# Side chains at a minibinder interface

The target is a predicted nucleotidyltransferase.

Target sequence: MSRIEQLNRELTRIVEVLIKEYQPEKIILFGSLATNQINEWSDIDLIVIKDTDKSFYERLEEVVKLAKPTIGTNIIVYIPKEIEEIKESMFYVEEILKKGKVIYERSKTMA

Starting binder sequence: SLHEPLTPEEREEIRAELARLRVILEGLPAAISAVAASEDPDPELERGLVYATFGVVKRINRGLIRLQ

Backbone model:
């Protein structure tokens, strides 16, 4: 199985688990998989936005425990307030906003 | 896939690394806020601290995955 097929299969599995078990507000794919710059060393890179009272470290523990990644995977969990604080940063604009892909966003069914 | 089981020494080394990384990770928001609130904010330094945050998170993710 090719590296691209391995990465996409694992990405799909992790996202489905997080949607079902973690129920985040949004998931954003970034890094090499989002820009199609895939090689044998590529990781899955995810921003997860979840409104929670857990500390930054505790959120990382929780998502790794749920997702149980089998390929190099980097998950960062921000709460909505934290995103508002960093969204003007050069890193967020260049890597997340311009190059990333929103791959899941919770529907606003009551608006 | 299956990996060789970690020895007790290897598990302890990973836990020690995670403890150090947790301390660093929890200090980064305060450092970023201090740079942003300074009299003459430096956007290059702020960007560097944000990059450092992602680097620390990456190492934490790796350690947590290995301990599973």
């Amino acid at each position: 199985m090719s590296r691209i097929e391995q990465l996409n299969r694992e990405l799909t599995r992790i996202v489905e688990v997080l949607i079902k078990e973690y129920q985040p507000e949004k998931i954003i794919l970034f890094g090499s998989l989002a820009t199609n710059q895939i090689n044998e060393w590529s990781d899955i890179d995810l921003i997860v936005i979840k409104d929670t009272d857990k500390s930054f470290y505790e959120r990382l523990e929780e998502v790794v425990k749920l997702a149980k990644p089998t390929i190099g995977t980097n998950i960062i969990v921000y709460i909505p307030k934290e995103i508002e604080e960093i969204k003007e940063s050069m890193f967020y604009v260049e890597e997340i906003l311009k190059k990333g892909k929103v791959i899941y966003e919770r529907s606003k069914t009551m608006a | 896939s299956l990996h060789e089981p970690l020895t007790p020494e290897e598990r302890e080394e990973i836990r020690a690394e995670l403890a150090r990384l947790r301390v660093i990770l929890e200090g980064l928001p305060a450092a970023i806020s201090a740079v942003a609130a300074s009299e003459d904010p430096d956007p290059e330094l702020e960007r560097g601290l944000v990059y450092a945050t992602f680097g620390v998170v990456k190492r934490i993710n790796r350690g947590l995955i290995r301990l599973q």

Nothing here has been tested at the bench: the structures and all effects on binding are a model's predictions.

## The second helix and the tail

Q: What happens when the binder's last residue is shortened, Q to N at position 68?

A: Computed binding holds steady. Binder Q68 rests against target V64, whereas N68 only grazes target V64 and K65, so this tail contact seems to count for little. The starting design remains the parent, the best design so far and the basis of the next step.

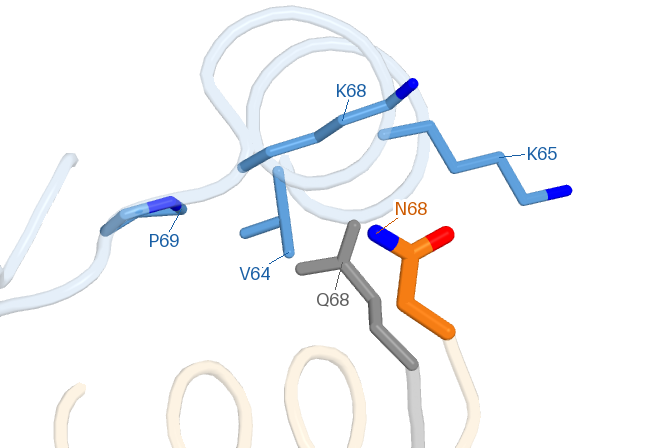
Q to N at position 68, with the old side chain in gray, the new one in orange and target V64, K65, K68 and P69 in blue. The close-ups each come from a single predicted structure, whose polar contacts are dashed; a bond that most other predictions lack is treated as absent in the text.

Q: What about K to S at position 58 together with N to K at position 61, both in the second helix?

A: The pair is predicted to be neutral and is not kept. Serine gives up a salt bridge to target D43. Binder K61 hydrogen bonds to the backbone of target T73, where N61 used that of target I75, and its packing moves from target N74 to V64. Losses and gains may cancel, or each may be small.

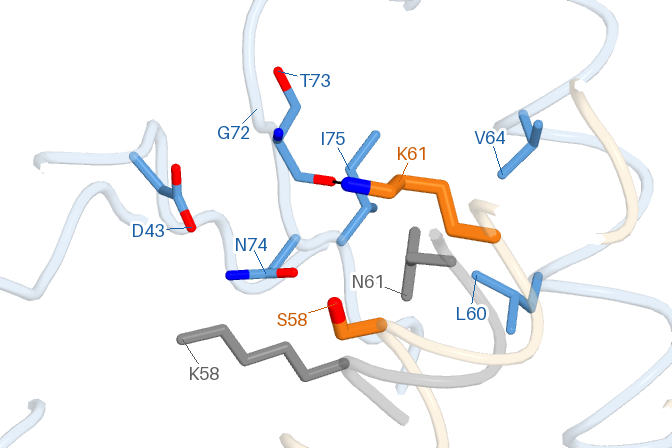
N to K at position 61 and K to S at position 58, near target D43, T73, N74 and I75.

Q: How does K to N at position 58 fare alongside I to Y at position 60?

A: The variant ties with the parent by the score, and the parent stays. The salt bridge to target D43 goes again. Binder Y60 still touches target L60, but trades target Y57 for packing and a hydrogen bond with target E61. The salt bridge looks dispensable, although a second replacement could be compensating each time.

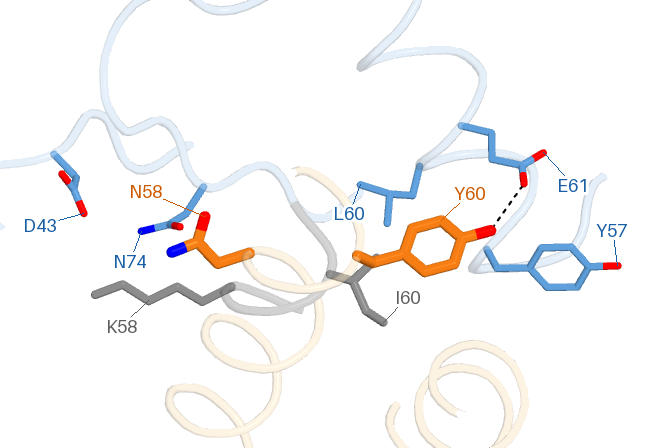
I to Y at position 60 and K to N at position 58, with target D43, Y57, L60, E61 and N74.

Q: Does moving a side-chain branch matter, as in I to L at position 65?

A: Computed binding hardly moves, so isoleucine stays. Leucine keeps the contact with target P69 and also reaches target V64 and K68. Touching more residues need not improve a design.

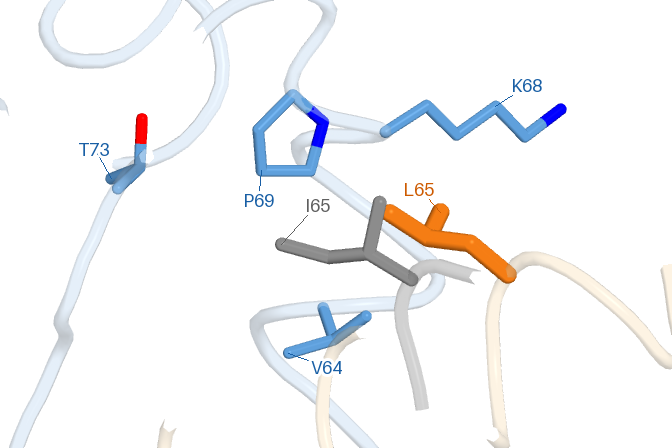
I to L at position 65 beside target V64, K68, P69 and T73.

Q: What does a larger ring do, with F to W at position 54?

A: Computed binding goes up, and this variant becomes the parent. Like phenylalanine, tryptophan lies against target F30, I47 and I76. In this model it loses target F91, and binder K58 loses its salt bridge. The broader ring may fill the hydrophobic site more fully, but the contacts alone do not explain the gain.

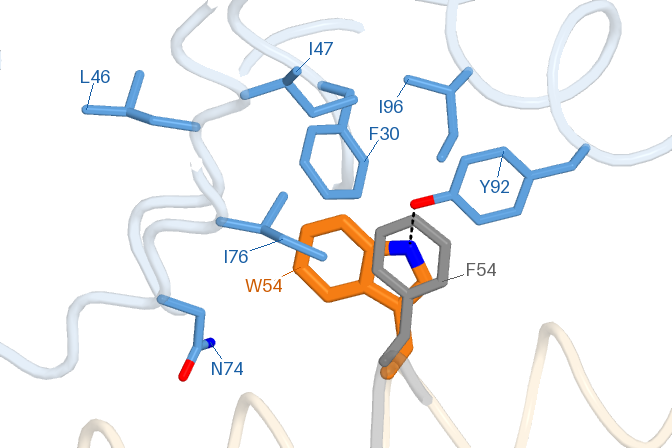
F to W at position 54 among target F30, I47, N74 and I76.

## The first helix

Q: What follows from L to A at position 18, in the first helix?

A: The replacement is predicted to be strongly deleterious, and leucine stays. Either side chain only brushes target Y57, yet binder L25 loses its packing on that tyrosine and binder Q68 leaves target K68. One inference is that leucine braces the binder's own fold, positioning other residues.

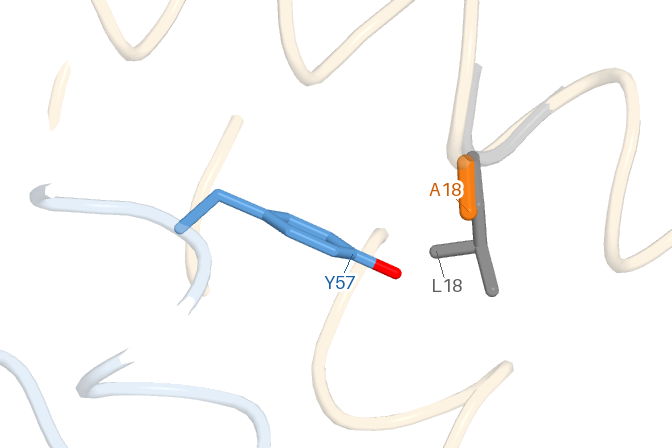
L to A at position 18 next to target Y57.

Q: And further along that helix, P to Q at position 29?

A: Computed binding goes up sharply, and Q29 joins W54 in the parent. Proline scarcely reaches target F56, while glutamine packs against it. Binder S33 gains a hydrogen bond to target E85 and binder A36 settles on the same residue, although binder E26 loses hydrogen bonds to target S55 and Y57. Proline lacks the backbone NH that a helix uses, so removing it plausibly lets this stretch sit better.

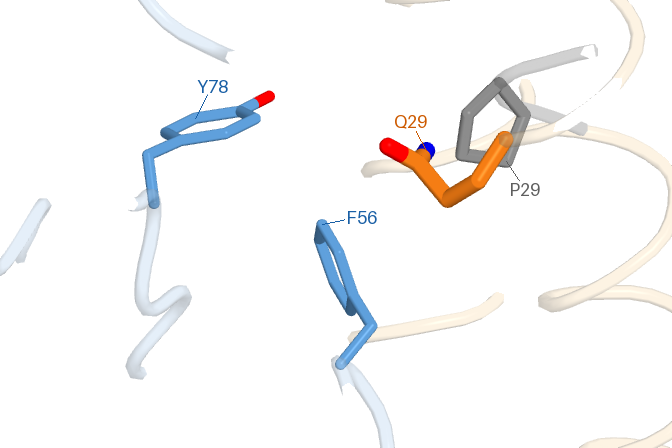
P to Q at position 29 with target F56 and Y78.

## Around target V64, F91 and Y57

Q: What is the effect of L to T at position 64 with I to V at position 65, late in the second helix?

A: This variant is far inferior by the score and is dropped. Binder L64 spans target L60, E61 and V64, but threonine reaches only the last. Valine retains the contact with target P69. Lost hydrophobic coverage is a likely cause, perhaps with the poor helix propensity of both new residues, though neither replacement is tested alone.

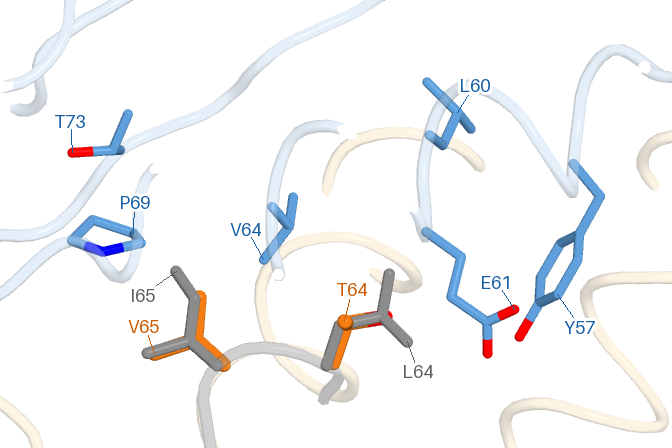
L to T at position 64 and I to V at position 65, facing target L60, E61, V64 and P69.

Q: Where does N to H at position 61, combined with Q to K at position 68, lead?

A: Computed binding goes down steeply, leaving the parent in place. Histidine preserves the hydrogen bond to the backbone of target I75 and adds contacts with target L60 and V64. The new lysine, however, only skims target K68 and P69, and the whole binder shifts. The ring may crowd the site, or the lysine may be repelled by target K68.

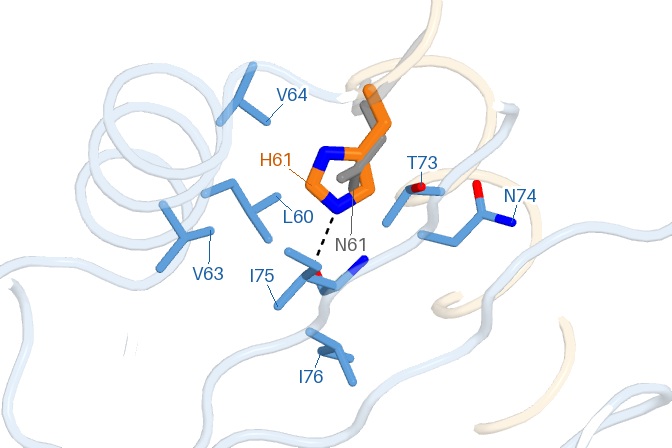
N to H at position 61 among target L60, V64, N74 and I75.

Q: What comes of Y to F at position 51 plus K to N at position 58, in the second helix?

A: The pair is predicted to be highly deleterious and is discarded. In the parent, binder Y51 lies on target F91 and binder K58 on target N74. The variant cannot be placed reliably on the target, so there are no new contacts to interpret. Binder N58 was tolerated earlier, which casts suspicion on position 51, but that was with a different parent and partner replacement.

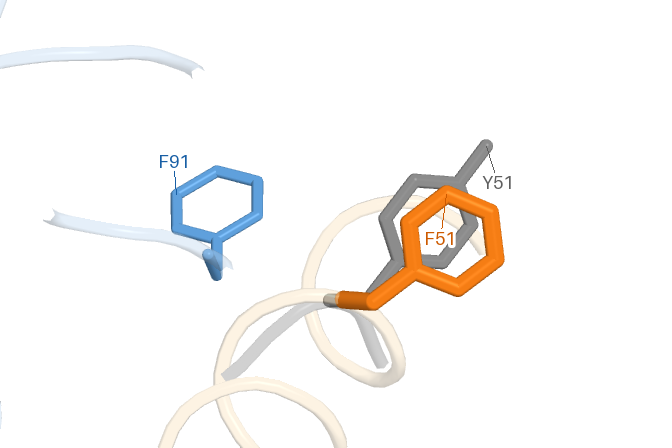
Y to F at position 51 near target F91, with the variant overlaid on the parent's pose.

Q: What if a side chain is removed altogether, L to G at position 18?

A: Computed binding goes far down, and the parent is retained. Glycine, like leucine, is at the very margin of target Y57, and binder W54 loses its contact with target I75. Such small changes hardly explain the result. With alanine also failing, a structural role for leucine's bulk seems likely.

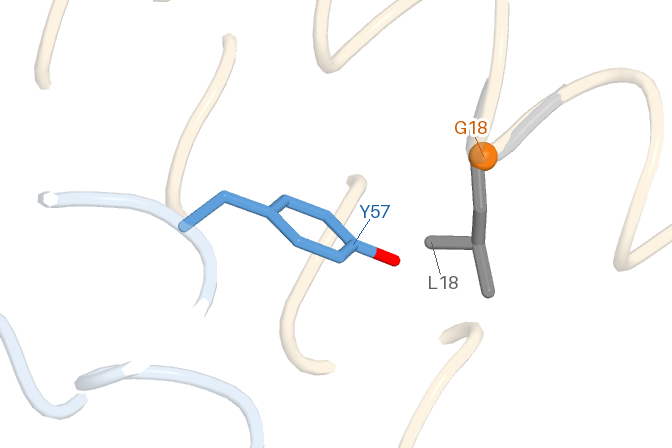
L to G at position 18 beside target Y57.

Q: How does Q to N at position 68 behave in the present parent?

A: It is again predicted to be neutral, and glutamine stays. Packing on target V64 and K68 gives way to glancing contact with target V64 and K65, while binder I65 picks up target T73. Close packing by the tail appears optional.

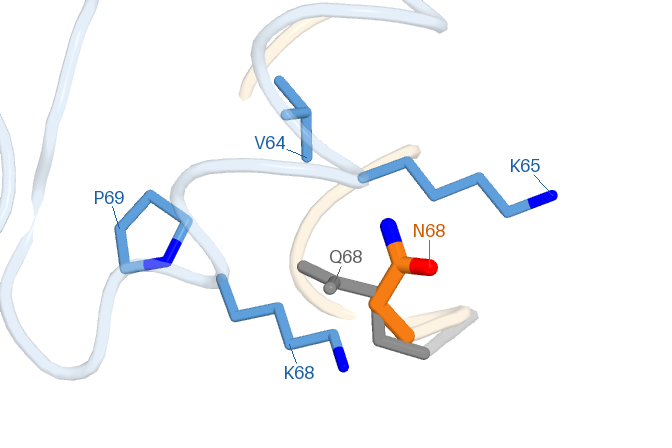
Q to N at position 68 near target V64, K65, K68 and P69.

## The target's E85 to F91 stretch and the adjoining surface

Q: What results from R to D at position 47 with G to A at position 55, both in the second helix?

A: The variant is superior by the score, and both replacements enter the parent. Arginine packs against target M90 and F91; aspartate stays on M90 and hydrogen bonds to its backbone. Binder Y51 also gains contact with target M90. Position 55 has no lasting target contact either way, but alanine generally steadies a helix better than glycine. Either replacement, or both, could be responsible.

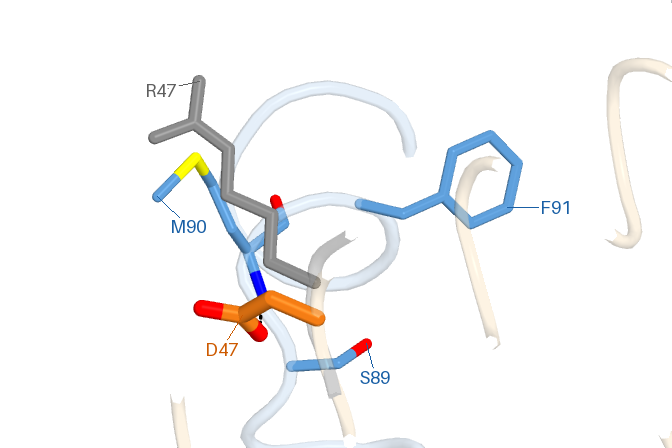
R to D at position 47 alongside target S89, M90 and F91.

Q: How does the middle of that helix respond to V to F at position 57?

A: Computed binding goes down a long way, so valine stays. Phenylalanine keeps valine's contacts with target L60 and I76 and adds target F56. Meanwhile binder L25, Y51 and W54 lose touch with target Y57, M90 and D45, respectively. The ring is probably too bulky here and props the surfaces apart.

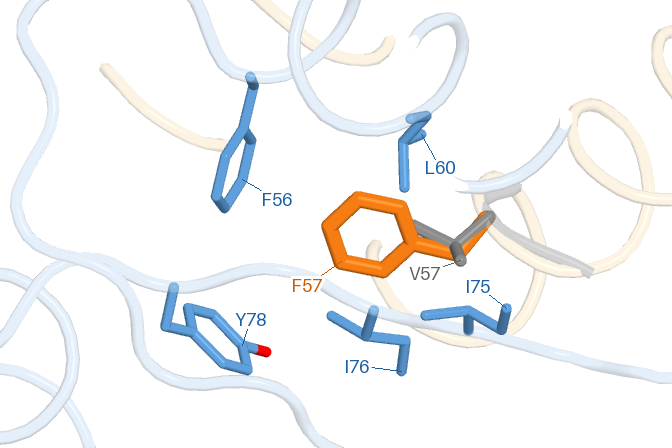
V to F at position 57 among target F56, L60 and I76.

Q: What about V to M at position 50 together with I to Y at position 65?

A: The combination is predicted to be deleterious and is set aside. Methionine touches target I86 and F91, just as valine does. Tyrosine keeps target P69 but exchanges target T73 for T70, and binder Y51 loses target M90. One or both larger side chains may fit less well; the contacts do not say which.

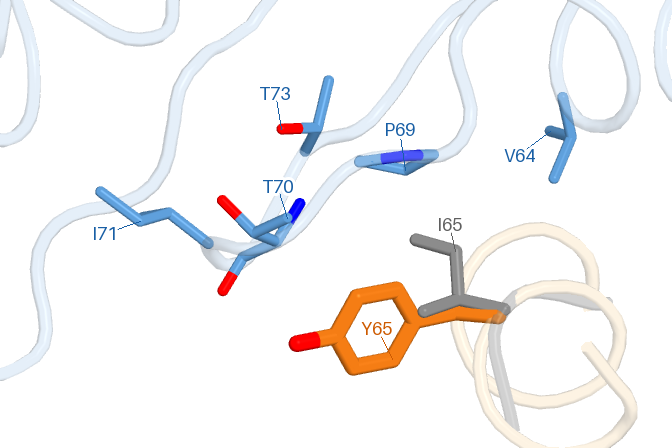
I to Y at position 65 with target P69, T70 and T73.

Q: Does removing a charge early in the second helix matter, E to M at position 46?

A: Computed binding is essentially unchanged, and the parent stands. Glutamate grazes target E85 and I86, and methionine is similarly loose against target E85 and S89. This position seems too peripheral for the difference to register.

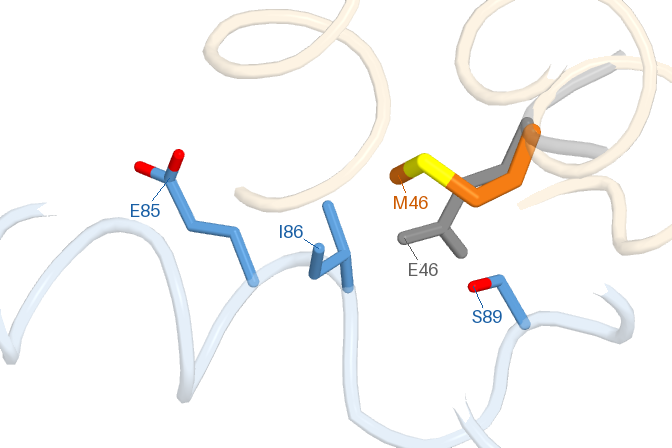
E to M at position 46 near target E85, I86 and S89.

Q: What happens with one replacement in each helix, I to Y at position 32 and D to R at position 47?

A: The result is inferior by the score and is not carried forward. Where isoleucine makes little contact, tyrosine packs against target I86 and hydrogen bonds to the backbone of target E85, but binder S33 and A36 let go of that glutamate. Arginine trades the backbone hydrogen bond with target M90 for a salt bridge to target E94. The new interactions apparently fail to repay those lost.

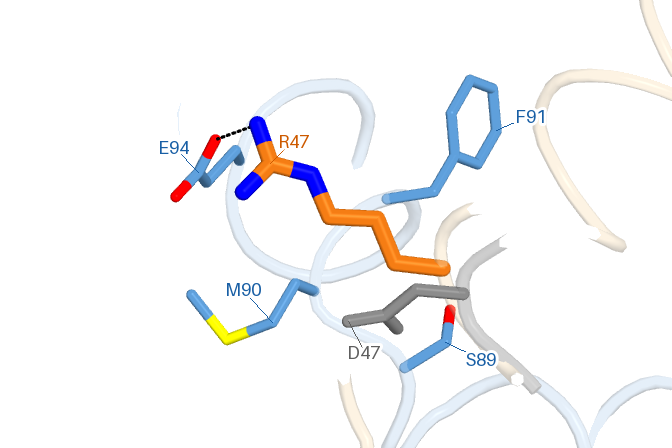
D to R at position 47 with target M90, F91 and E94.

Q: And D to P at position 47 with Y to L at position 51?

A: Computed binding goes down, so neither is kept. Proline loses the hydrogen bond to target M90 and barely reaches that residue, while leucine holds target F91 but not M90. A looser grip on the methionine is a plausible cause, and proline may also disturb the helix.

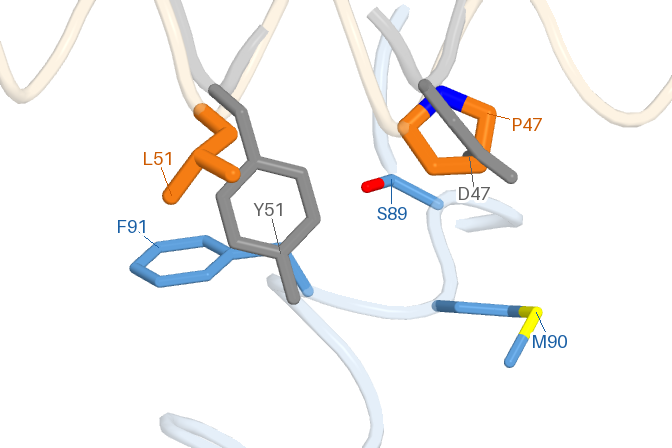
D to P at position 47 and Y to L at position 51, opposite target S89, M90 and F91.

Q: What does a positive charge do in the first helix, with Q to K at position 29?

A: The replacement is predicted to be neutral, and glutamine remains. Lysine keeps the packing on target F56 and adds a salt bridge to target E82, which may barely repay the cost of shedding water. Both residues suit a helix and reach the ring, which may be what sets them apart from proline.

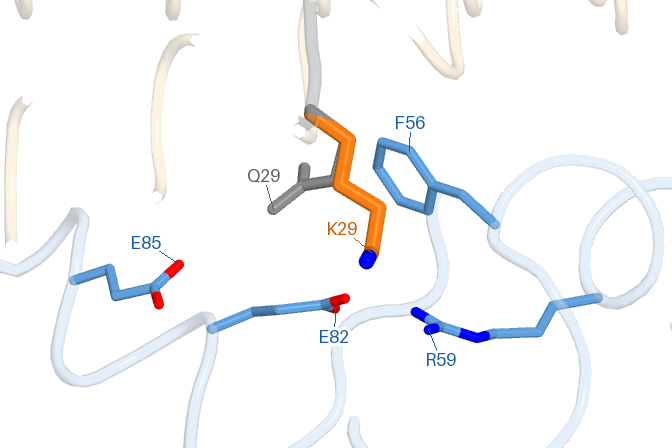
Q to K at position 29 with target F56, R59, E82 and E85.

## The interface as a whole

The best design of the series is far superior to the start by the score. It carries P to Q at position 29, R to D at position 47, F to W at position 54 and G to A at position 55, and its interface is predicted with confidence.

Final binder sequence: SLHEPLTPEEREEIRAELARLRVILEGLQAAISAVAASEDPDPELEDGLVYATWAVVKRINRGLIRLQ

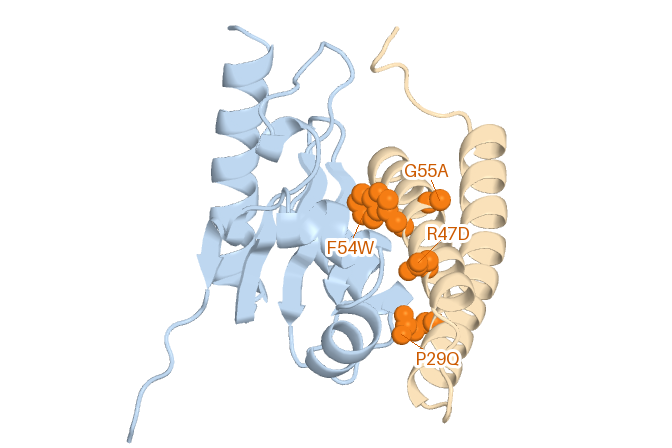
The final complex, with the target in pale blue, the binder in pale orange and the side chains that differ from the start as orange spheres.

The predictions favor a largely hydrophobic second helix with side chains sized to each site. Binder position 54 does best with a large aromatic, tryptophan, against target F30, I76 and F91, while position 57 prefers compact valine over target L60 and I76. Binder V50 and Y51 cover target I86, M90 and F91. Further along, binder I60, L64 and I65 cover target Y57, L60, V64 and P69.

On the first helix, binder R22 and L25 lie against the target's F56 and Y57 patch, joined by a long, helix-friendly glutamine or lysine at position 29. Small polar residues supply hydrogen bonds: binder S33 to target E85, and binder D47 and N61 to the backbones of target M90 and I75. Binder D47 is favored in combination with A55, their separate shares being unknown.

The predictions argue against proline at binder position 29, alanine or glycine at 18, and phenylalanine at 57. They also disfavor the pairs tried at positions 64 and 65, 61 and 68, 51 and 58, 50 and 65, 32 and 47, and 47 and 51, without singling out either member. Added contacts and salt bridges bring no dependable gain in computed binding; what this target appears to reward is well-formed helices whose side chains fit without crowding.